# Fitting a minibinder to a charged surface on a MarR family regulator

How do you bind a surface where hydrophobic side chains lie scattered among acids and bases? Covering nonpolar atoms is usually favorable, but stripping water from a neighboring charge is costly unless the binder supplies a partner for it. That is the problem posed by this site on a MarR family DNA-binding transcriptional regulator from Clostridium.

Target sequence: MEISDELYETYSELIKIKGECSCKLIDELNMSELTLRQIEYIKKFDRCDYVTTSELAKILELSKPSVTEMIKKFIKLECIYKQKCNEDGRVYYLHLTEKGRCIARFEELTVRKLVDRILDSLEEDEIKTLISLLSKIK

Starting minibinder, 89 residues: MSEYKKIYDEVIDEVIELAKLSNTEPIVEPQKKDTEEFKKEHGDDYMPKQEVKARLTVMRAIVKLFGDKNPELTKKILKKIDKALDLLN

Nothing here is measured in an experiment; the structures and binding effects are all computed predictions.

At the start, the binder's helix 3 supplies most of the interface, reaching target residues that include L25, E28, E78, Y81 and T97. Helix 2 meets target E98, L109 and R112, while the loop after helix 3 reaches target D120. Each round edits the reference, meaning the best binder so far, and is compared with it.

## Round 1: N23D

N23D leaves the modelled interaction essentially unchanged. This loop asparagine only grazes target D116, and the aspartate rests against target L119 instead. The exchange brings no clear benefit, so the starting design remains the reference.

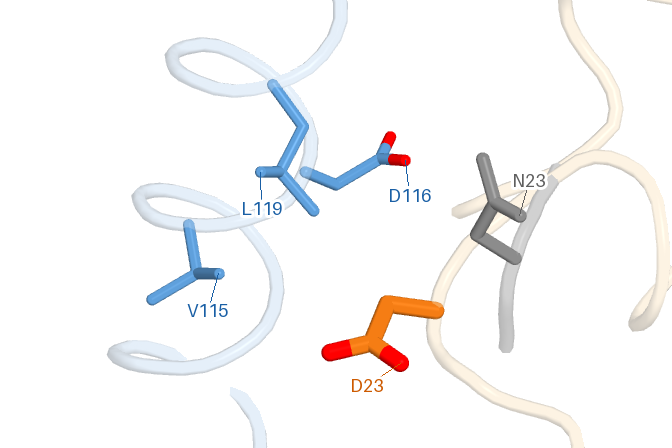
N23D, with the old side chain in gray, the new one in orange and target V115, D116 and L119 in blue. These views use one predicted model apiece and draw its polar contacts as dashes; the text goes by what most predictions agree on, which may be fewer bonds.

## Round 2: T57R

T57R is expected to reduce affinity sharply and is dropped. The helix 3 threonine brushes target E28 and L29, but with arginine the binder cannot be placed reliably. A nearby acid may be of little use if there is no room for such a long side chain.

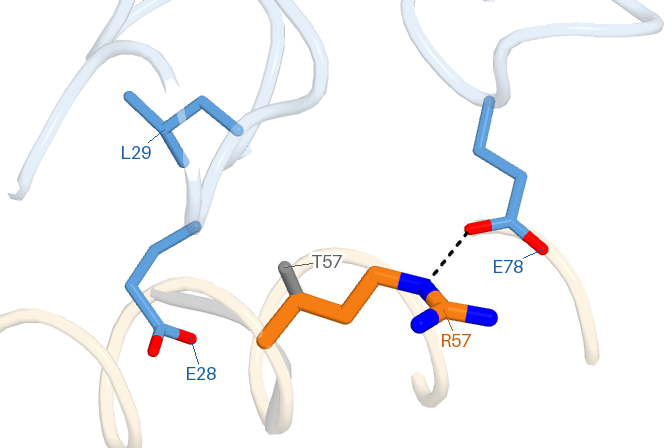
T57R beside target E28, L29 and E78.

## Round 3: I27N, A54L, R60A and A61S

With I27N, A54L, R60A and A61S together, the modelled interaction gets much weaker. In the reference, binder I27 touches target L109 and R112, binder A54 sits against target T97 and K99, and binder R60 and A61 meet target E28. The variant has no dependable binding geometry. Lost hydrophobic contact, crowding or removal of the R60 salt bridge could each contribute, and none of the edits is kept.

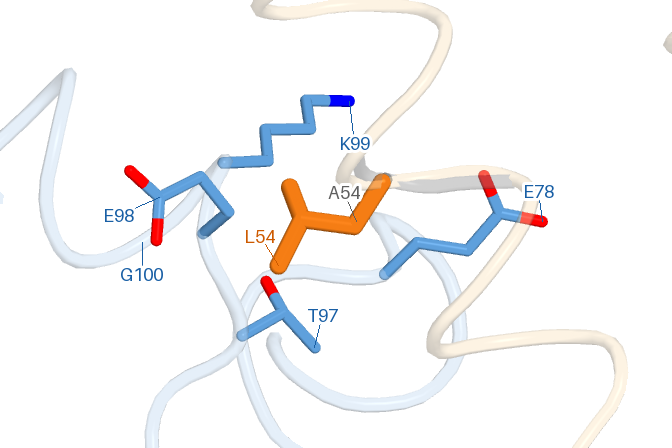
A54L laid onto the earlier design's pose, near target E78, T97, E98 and K99.

## Round 4: K53A

K53A weakens the modelled interaction. The helix 3 lysine lies along target E78 and forms a salt bridge with it, whereas alanine hardly reaches it. Both length and charge probably help here, and lysine stays.

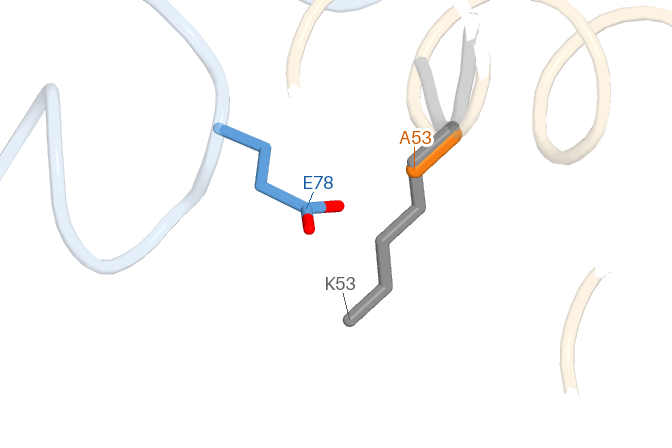
K53A opposite target E78.

## Round 5: T24V

T24V is expected to enhance affinity and enters the reference. In helix 2, threonine has no consistent target partner, while the similarly sized valine leans on target R112. Replacing a hydroxyl with a methyl plausibly suits the hydrocarbon stem of that arginine. Binder S22 also gains a hydrogen bond to target D116, although binder D68 now lies near the like charges of target D116 and D120.

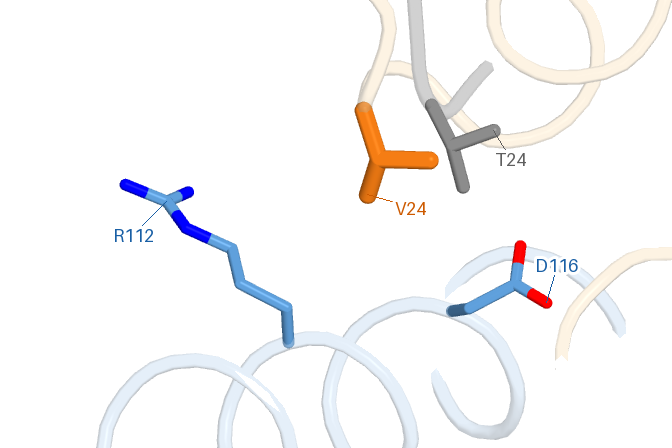
T24V with target R112 and D116.

## Round 6: S22Y

The modelled interaction gets weaker with S22Y, so serine stays. Tyrosine in this helix 1 position lies against target D116 but gives up serine's hydrogen bond. A hydroxyl held close to the backbone seems to serve this carboxylate better than one at the far end of a ring.

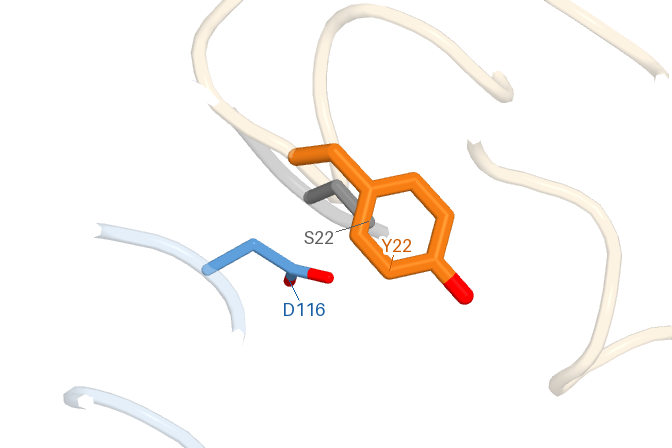
S22Y next to target D116.

## Round 7: K69R

K69R is expected to reduce affinity and is set aside. The loop lysine forms salt bridges with target D116 and D120. Arginine preserves them and adds close contact with D120, so the contacts do not explain the loss.

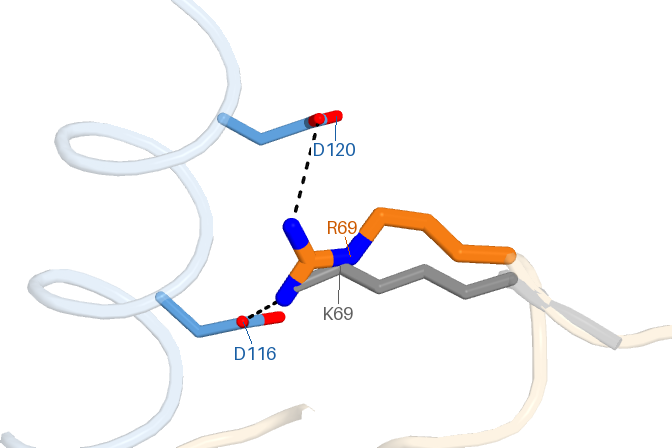
K69R facing target D116 and D120.

## Round 8: Q50I

With Q50I, the modelled interaction gets stronger, and the edit joins T24V in the reference. The helix 3 glutamine only skims target Y81, while isoleucine nestles among target E78, Y81 and T97. A branched hydrocarbon probably covers the aromatic ring and neighboring carbon atoms without the cost of burying an amide. The gain comes despite binder I62 losing contact with target L109.

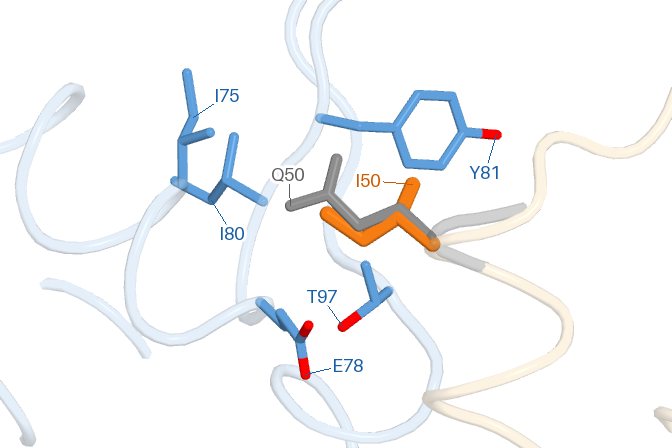
Q50I among target I75, E78, I80, Y81 and T97.

## Round 9: E51L

E51L makes the modelled interaction weaker and is discarded. The helix 3 glutamate touches target Y81 and T97, accepts a hydrogen bond from the backbone of target E98 and pairs with target R101. Leucine retains only the Y81 contact, and binder P48, I50 and A54 lose contacts too. Glutamate's polar bonds apparently outweigh any repulsion from E98.

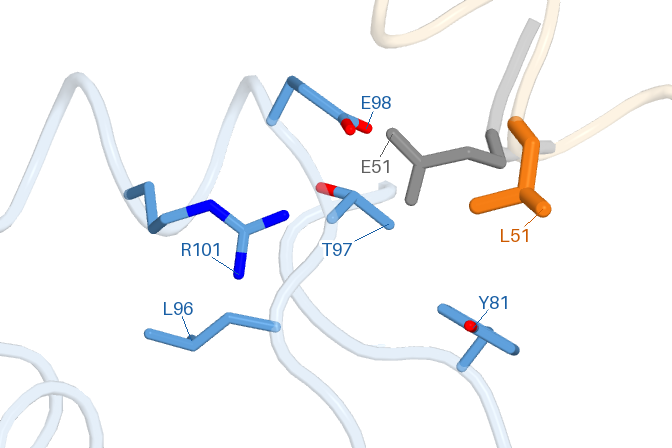
E51L with target Y81, T97, E98 and R101.

## Round 10: V24L, E25G, I50A and K69E

Combining V24L, E25G, I50A and K69E is expected to reduce affinity greatly, so the reference stands. Binder L24 still meets target R112, and position 25 has no regular partner either way, though glycine can destabilize a helix. Binder A50 scarcely reaches target Y81 and T97, while binder E69 replaces salt bridges with a like charge near target D120. These last two edits are plausible causes, but neither is isolated.

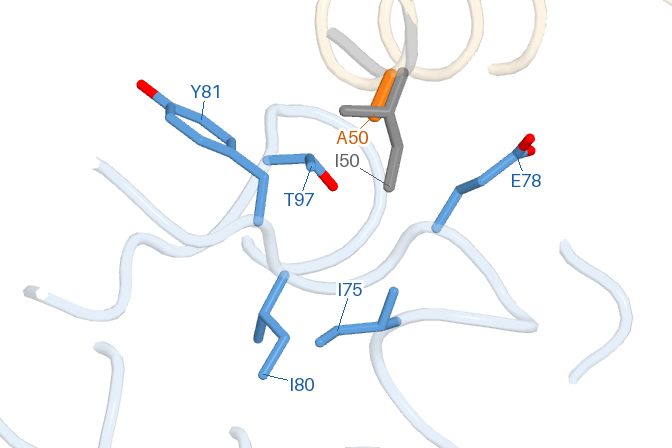
I50A near target E78, Y81 and T97.

## Round 11: A61Y

A61Y weakens the modelled interaction drastically and is dropped. Alanine on helix 3 sits directly against target E28, and no trustworthy complex emerges with tyrosine. The helices likely approach too closely to admit a ring.

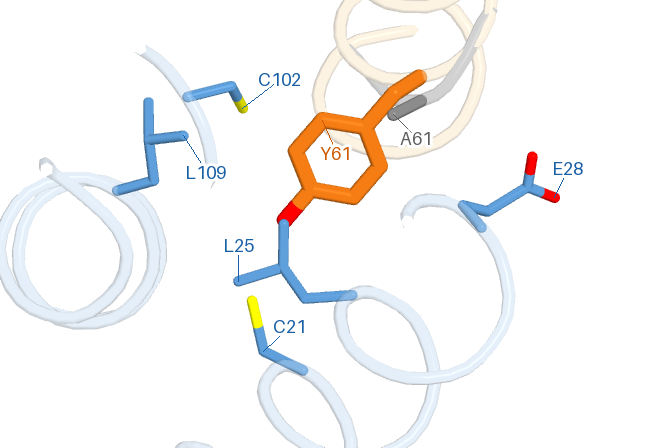
A61Y with target C21, L25, E28, C102 and L109.

## Round 12: S22E, I50M, R60L and K64L

Under S22E, I50M, R60L and K64L, the modelled interaction gets far weaker, and nothing carries forward. The edits put an acid where serine bonds to target D116, reshape the side chain against target Y81, and remove the charges paired with target E28. The binder's placement becomes uncertain, and the individual effects cannot be separated.

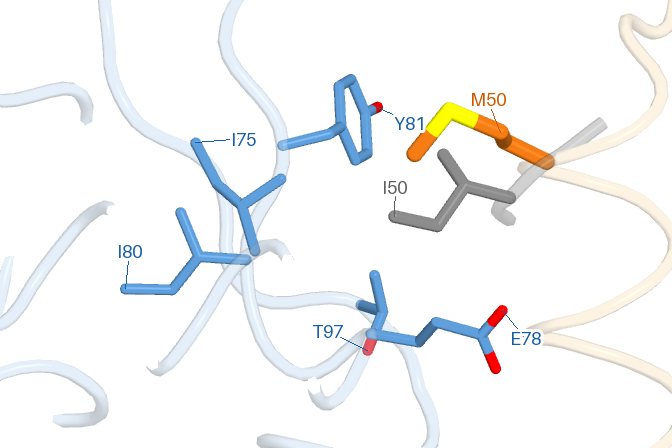
I50M overlaid on the earlier design's pose, beside target E78, Y81 and T97.

## Round 13: E51N

E51N is expected to reduce affinity, so glutamate stays. Asparagine makes only glancing contact with target Y81 and E98, losing the backbone hydrogen bond and the salt bridge to target R101. The binder shifts, gaining contacts around helix 2 while shedding others. Taken with E51L, this suggests that the position needs glutamate's reach and charge, and that polarity alone is insufficient.

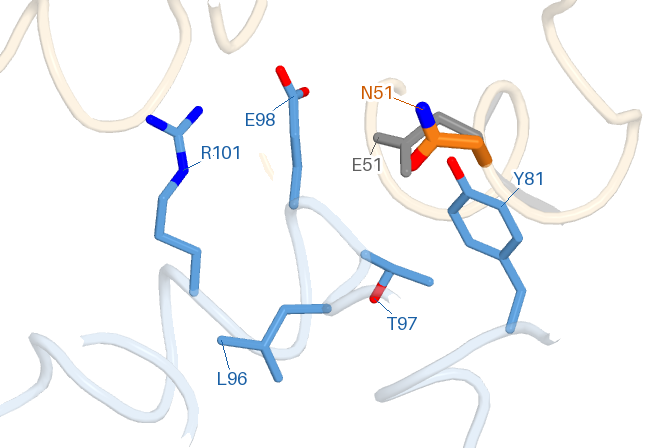
E51N alongside target Y81, T97, E98 and R101.

## Round 14: P71D

P71D gives a weaker modelled interaction and is not kept. Neither residue at this helix 4 position has a lasting target contact. Yet the binder moves, and its S22 and K69 lose their bonds to target D116. Proline may act indirectly by restraining the adjoining loop.

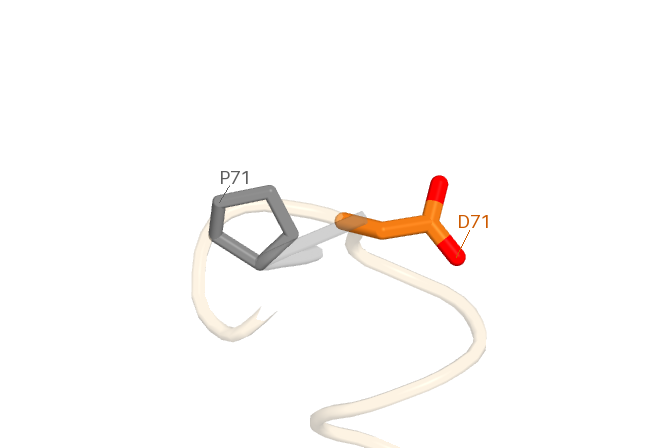
P71D, with no target residue close enough to be drawn.

## Round 15: L87A

Predicted affinity holds about steady with L87A. Neither leucine nor alanine engages the target from this part of helix 4, which fits the neutral result. The reference keeps leucine.

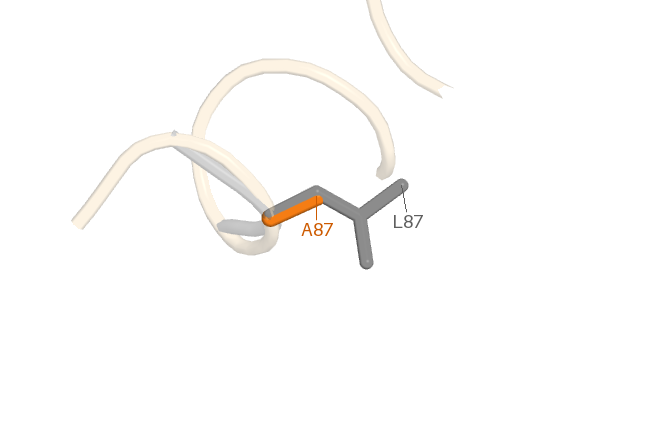
L87A, with no target residue within drawing range.

## Round 16: Q31V

After Q31V, the modelled interaction gets weaker, and glutamine is retained. Both side chains touch target E98 from helix 2, but valine offers the acid no polar group. Binder S22 also loses its hydrogen bond to target D116 as other contacts appear, so the cause may not be purely local.

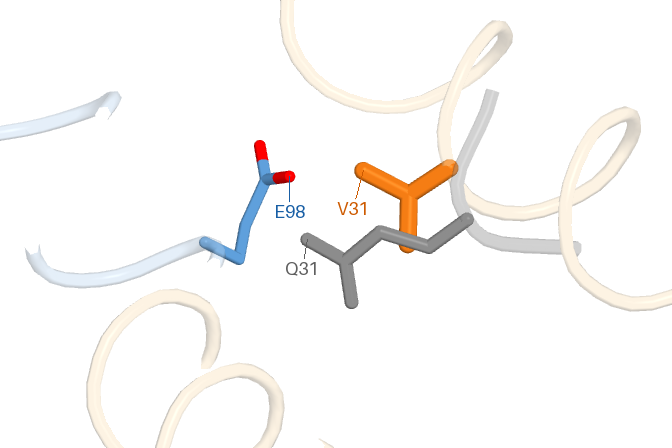
Q31V beside target E98.

## Round 17: Q31K, I50A, R60K and K69E

Together, Q31K, I50A, R60K and K69E are expected to reduce affinity substantially, and all are discarded. Binder K31 disengages from target E98, binder A50 only grazes target E78 and Y81, and binder K60 fails to keep the salt bridge to target E28. Binder E69 again places an acid near target D120. New helix 2 contacts with target R105 and L109 apparently cannot compensate.

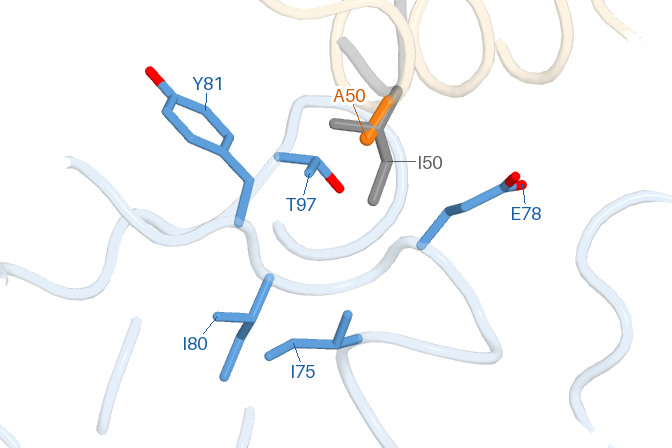
I50A with target I75, E78, I80, Y81 and T97.

## Round 18: P26D, I27L, K53R and I62Y

With P26D, I27L, K53R and I62Y, the modelled interaction gets stronger, and all four enter the reference. Positions 26 and 62, which lacked stable partners, now engage: binder D26 forms a salt bridge with target R112 despite nearby target E108, and binder Y62 lies against target C102 and L109. Binder L27 preserves the contact with target L109, binder R53 keeps the salt bridge to target E78, and binder N23 gains a backbone hydrogen bond with target R112. Added charge pairing and nonpolar coverage could explain the gain, but no single edit can be credited.

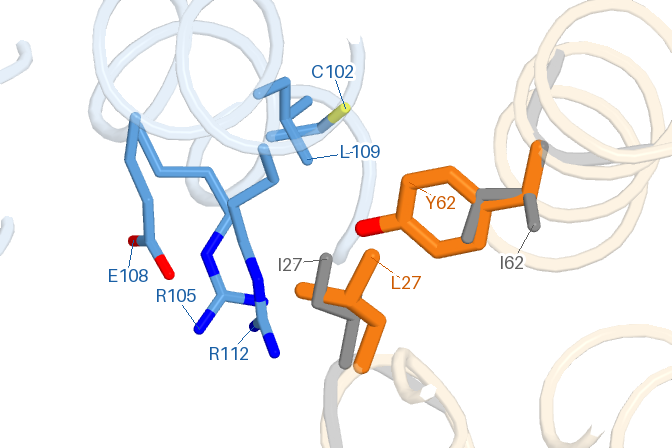
I27L and I62Y with target C102, R105, E108, L109 and R112.

## Round 19: D26T, A54L, V58R and L65P

The set D26T, A54L, V58R and L65P is expected to reduce affinity severely and is rejected. D26T removes the charge paired with target R112, while A54L and V58R add bulk where helix 3 meets the target around K99. L65P puts a helix breaker in place of the leucine against target C21, K24 and L25. No reliable bound arrangement is predicted, and any of these edits could contribute.

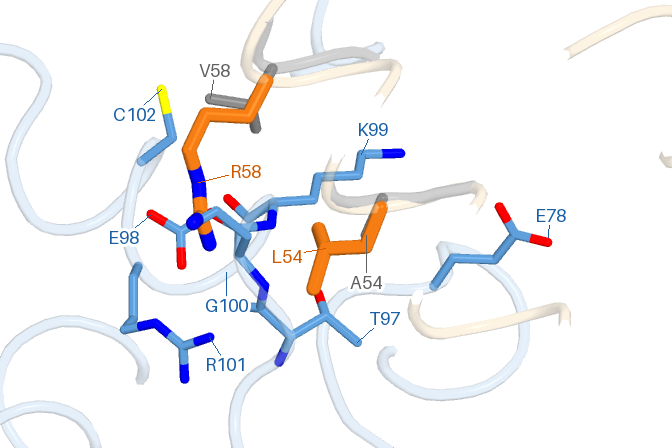
A54L and V58R laid onto the earlier design's pose, near target T97, E98, K99 and C102.

## The resulting design

The best design is the round 18 reference, carrying T24V, P26D, I27L, Q50I, K53R and I62Y. Its modelled interaction is far stronger than that of the starting design, and its interface is predicted with confidence.

Final sequence: MSEYKKIYDEVIDEVIELAKLSNVEDLVEPQKKDTEEFKKEHGDDYMPKIEVRARLTVMRAYVKLFGDKNPELTKKILKKIDKALDLLN

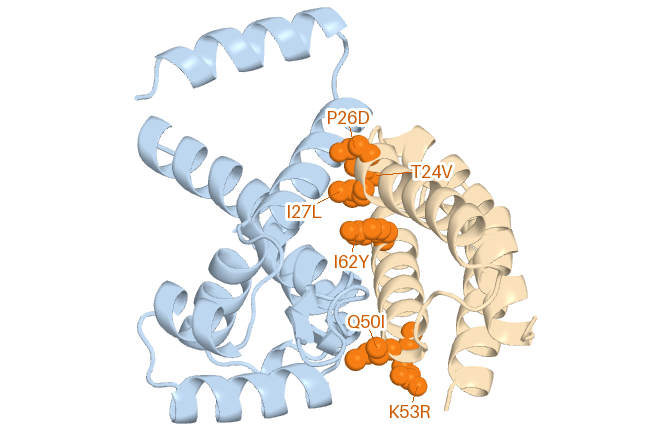
The final complex, with the target in pale blue, the binder in pale orange and side chains that differ from the start as orange spheres.

## What this target wants from a binder

The predictions favor an interface carried by the binder's helix 3, with hydrophobic contacts set between matched charges. On the nonpolar side, single edits support isoleucine at binder position 50 against target Y81 and, on helix 2, valine at 24 against target R112. Binder L27, V58, Y62 and L65 extend that coverage to target L25, C102 and L109, although these positions are edited only in combinations.

Among polar residues, the predictions favor glutamate at 51 for target R101 and the E98 backbone, a long basic side chain at 53 for target E78, and glutamine at 31 for target E98. Serine at 22 suits target D116, and lysine at 69 suits target D116 and D120. Binder R60 and K64 pair with target E28, and binder D26 with target R112, though their separate value is untested.

The predictions argue against bulky replacements for binder T57 and A61, and less certainly A54. They also discourage trading a well-placed hydrogen bond or salt bridge for nonpolar contact, or putting an acid at 69. Finally, K69R and P71D suggest caution even with conservative swaps and with residues that never touch the target.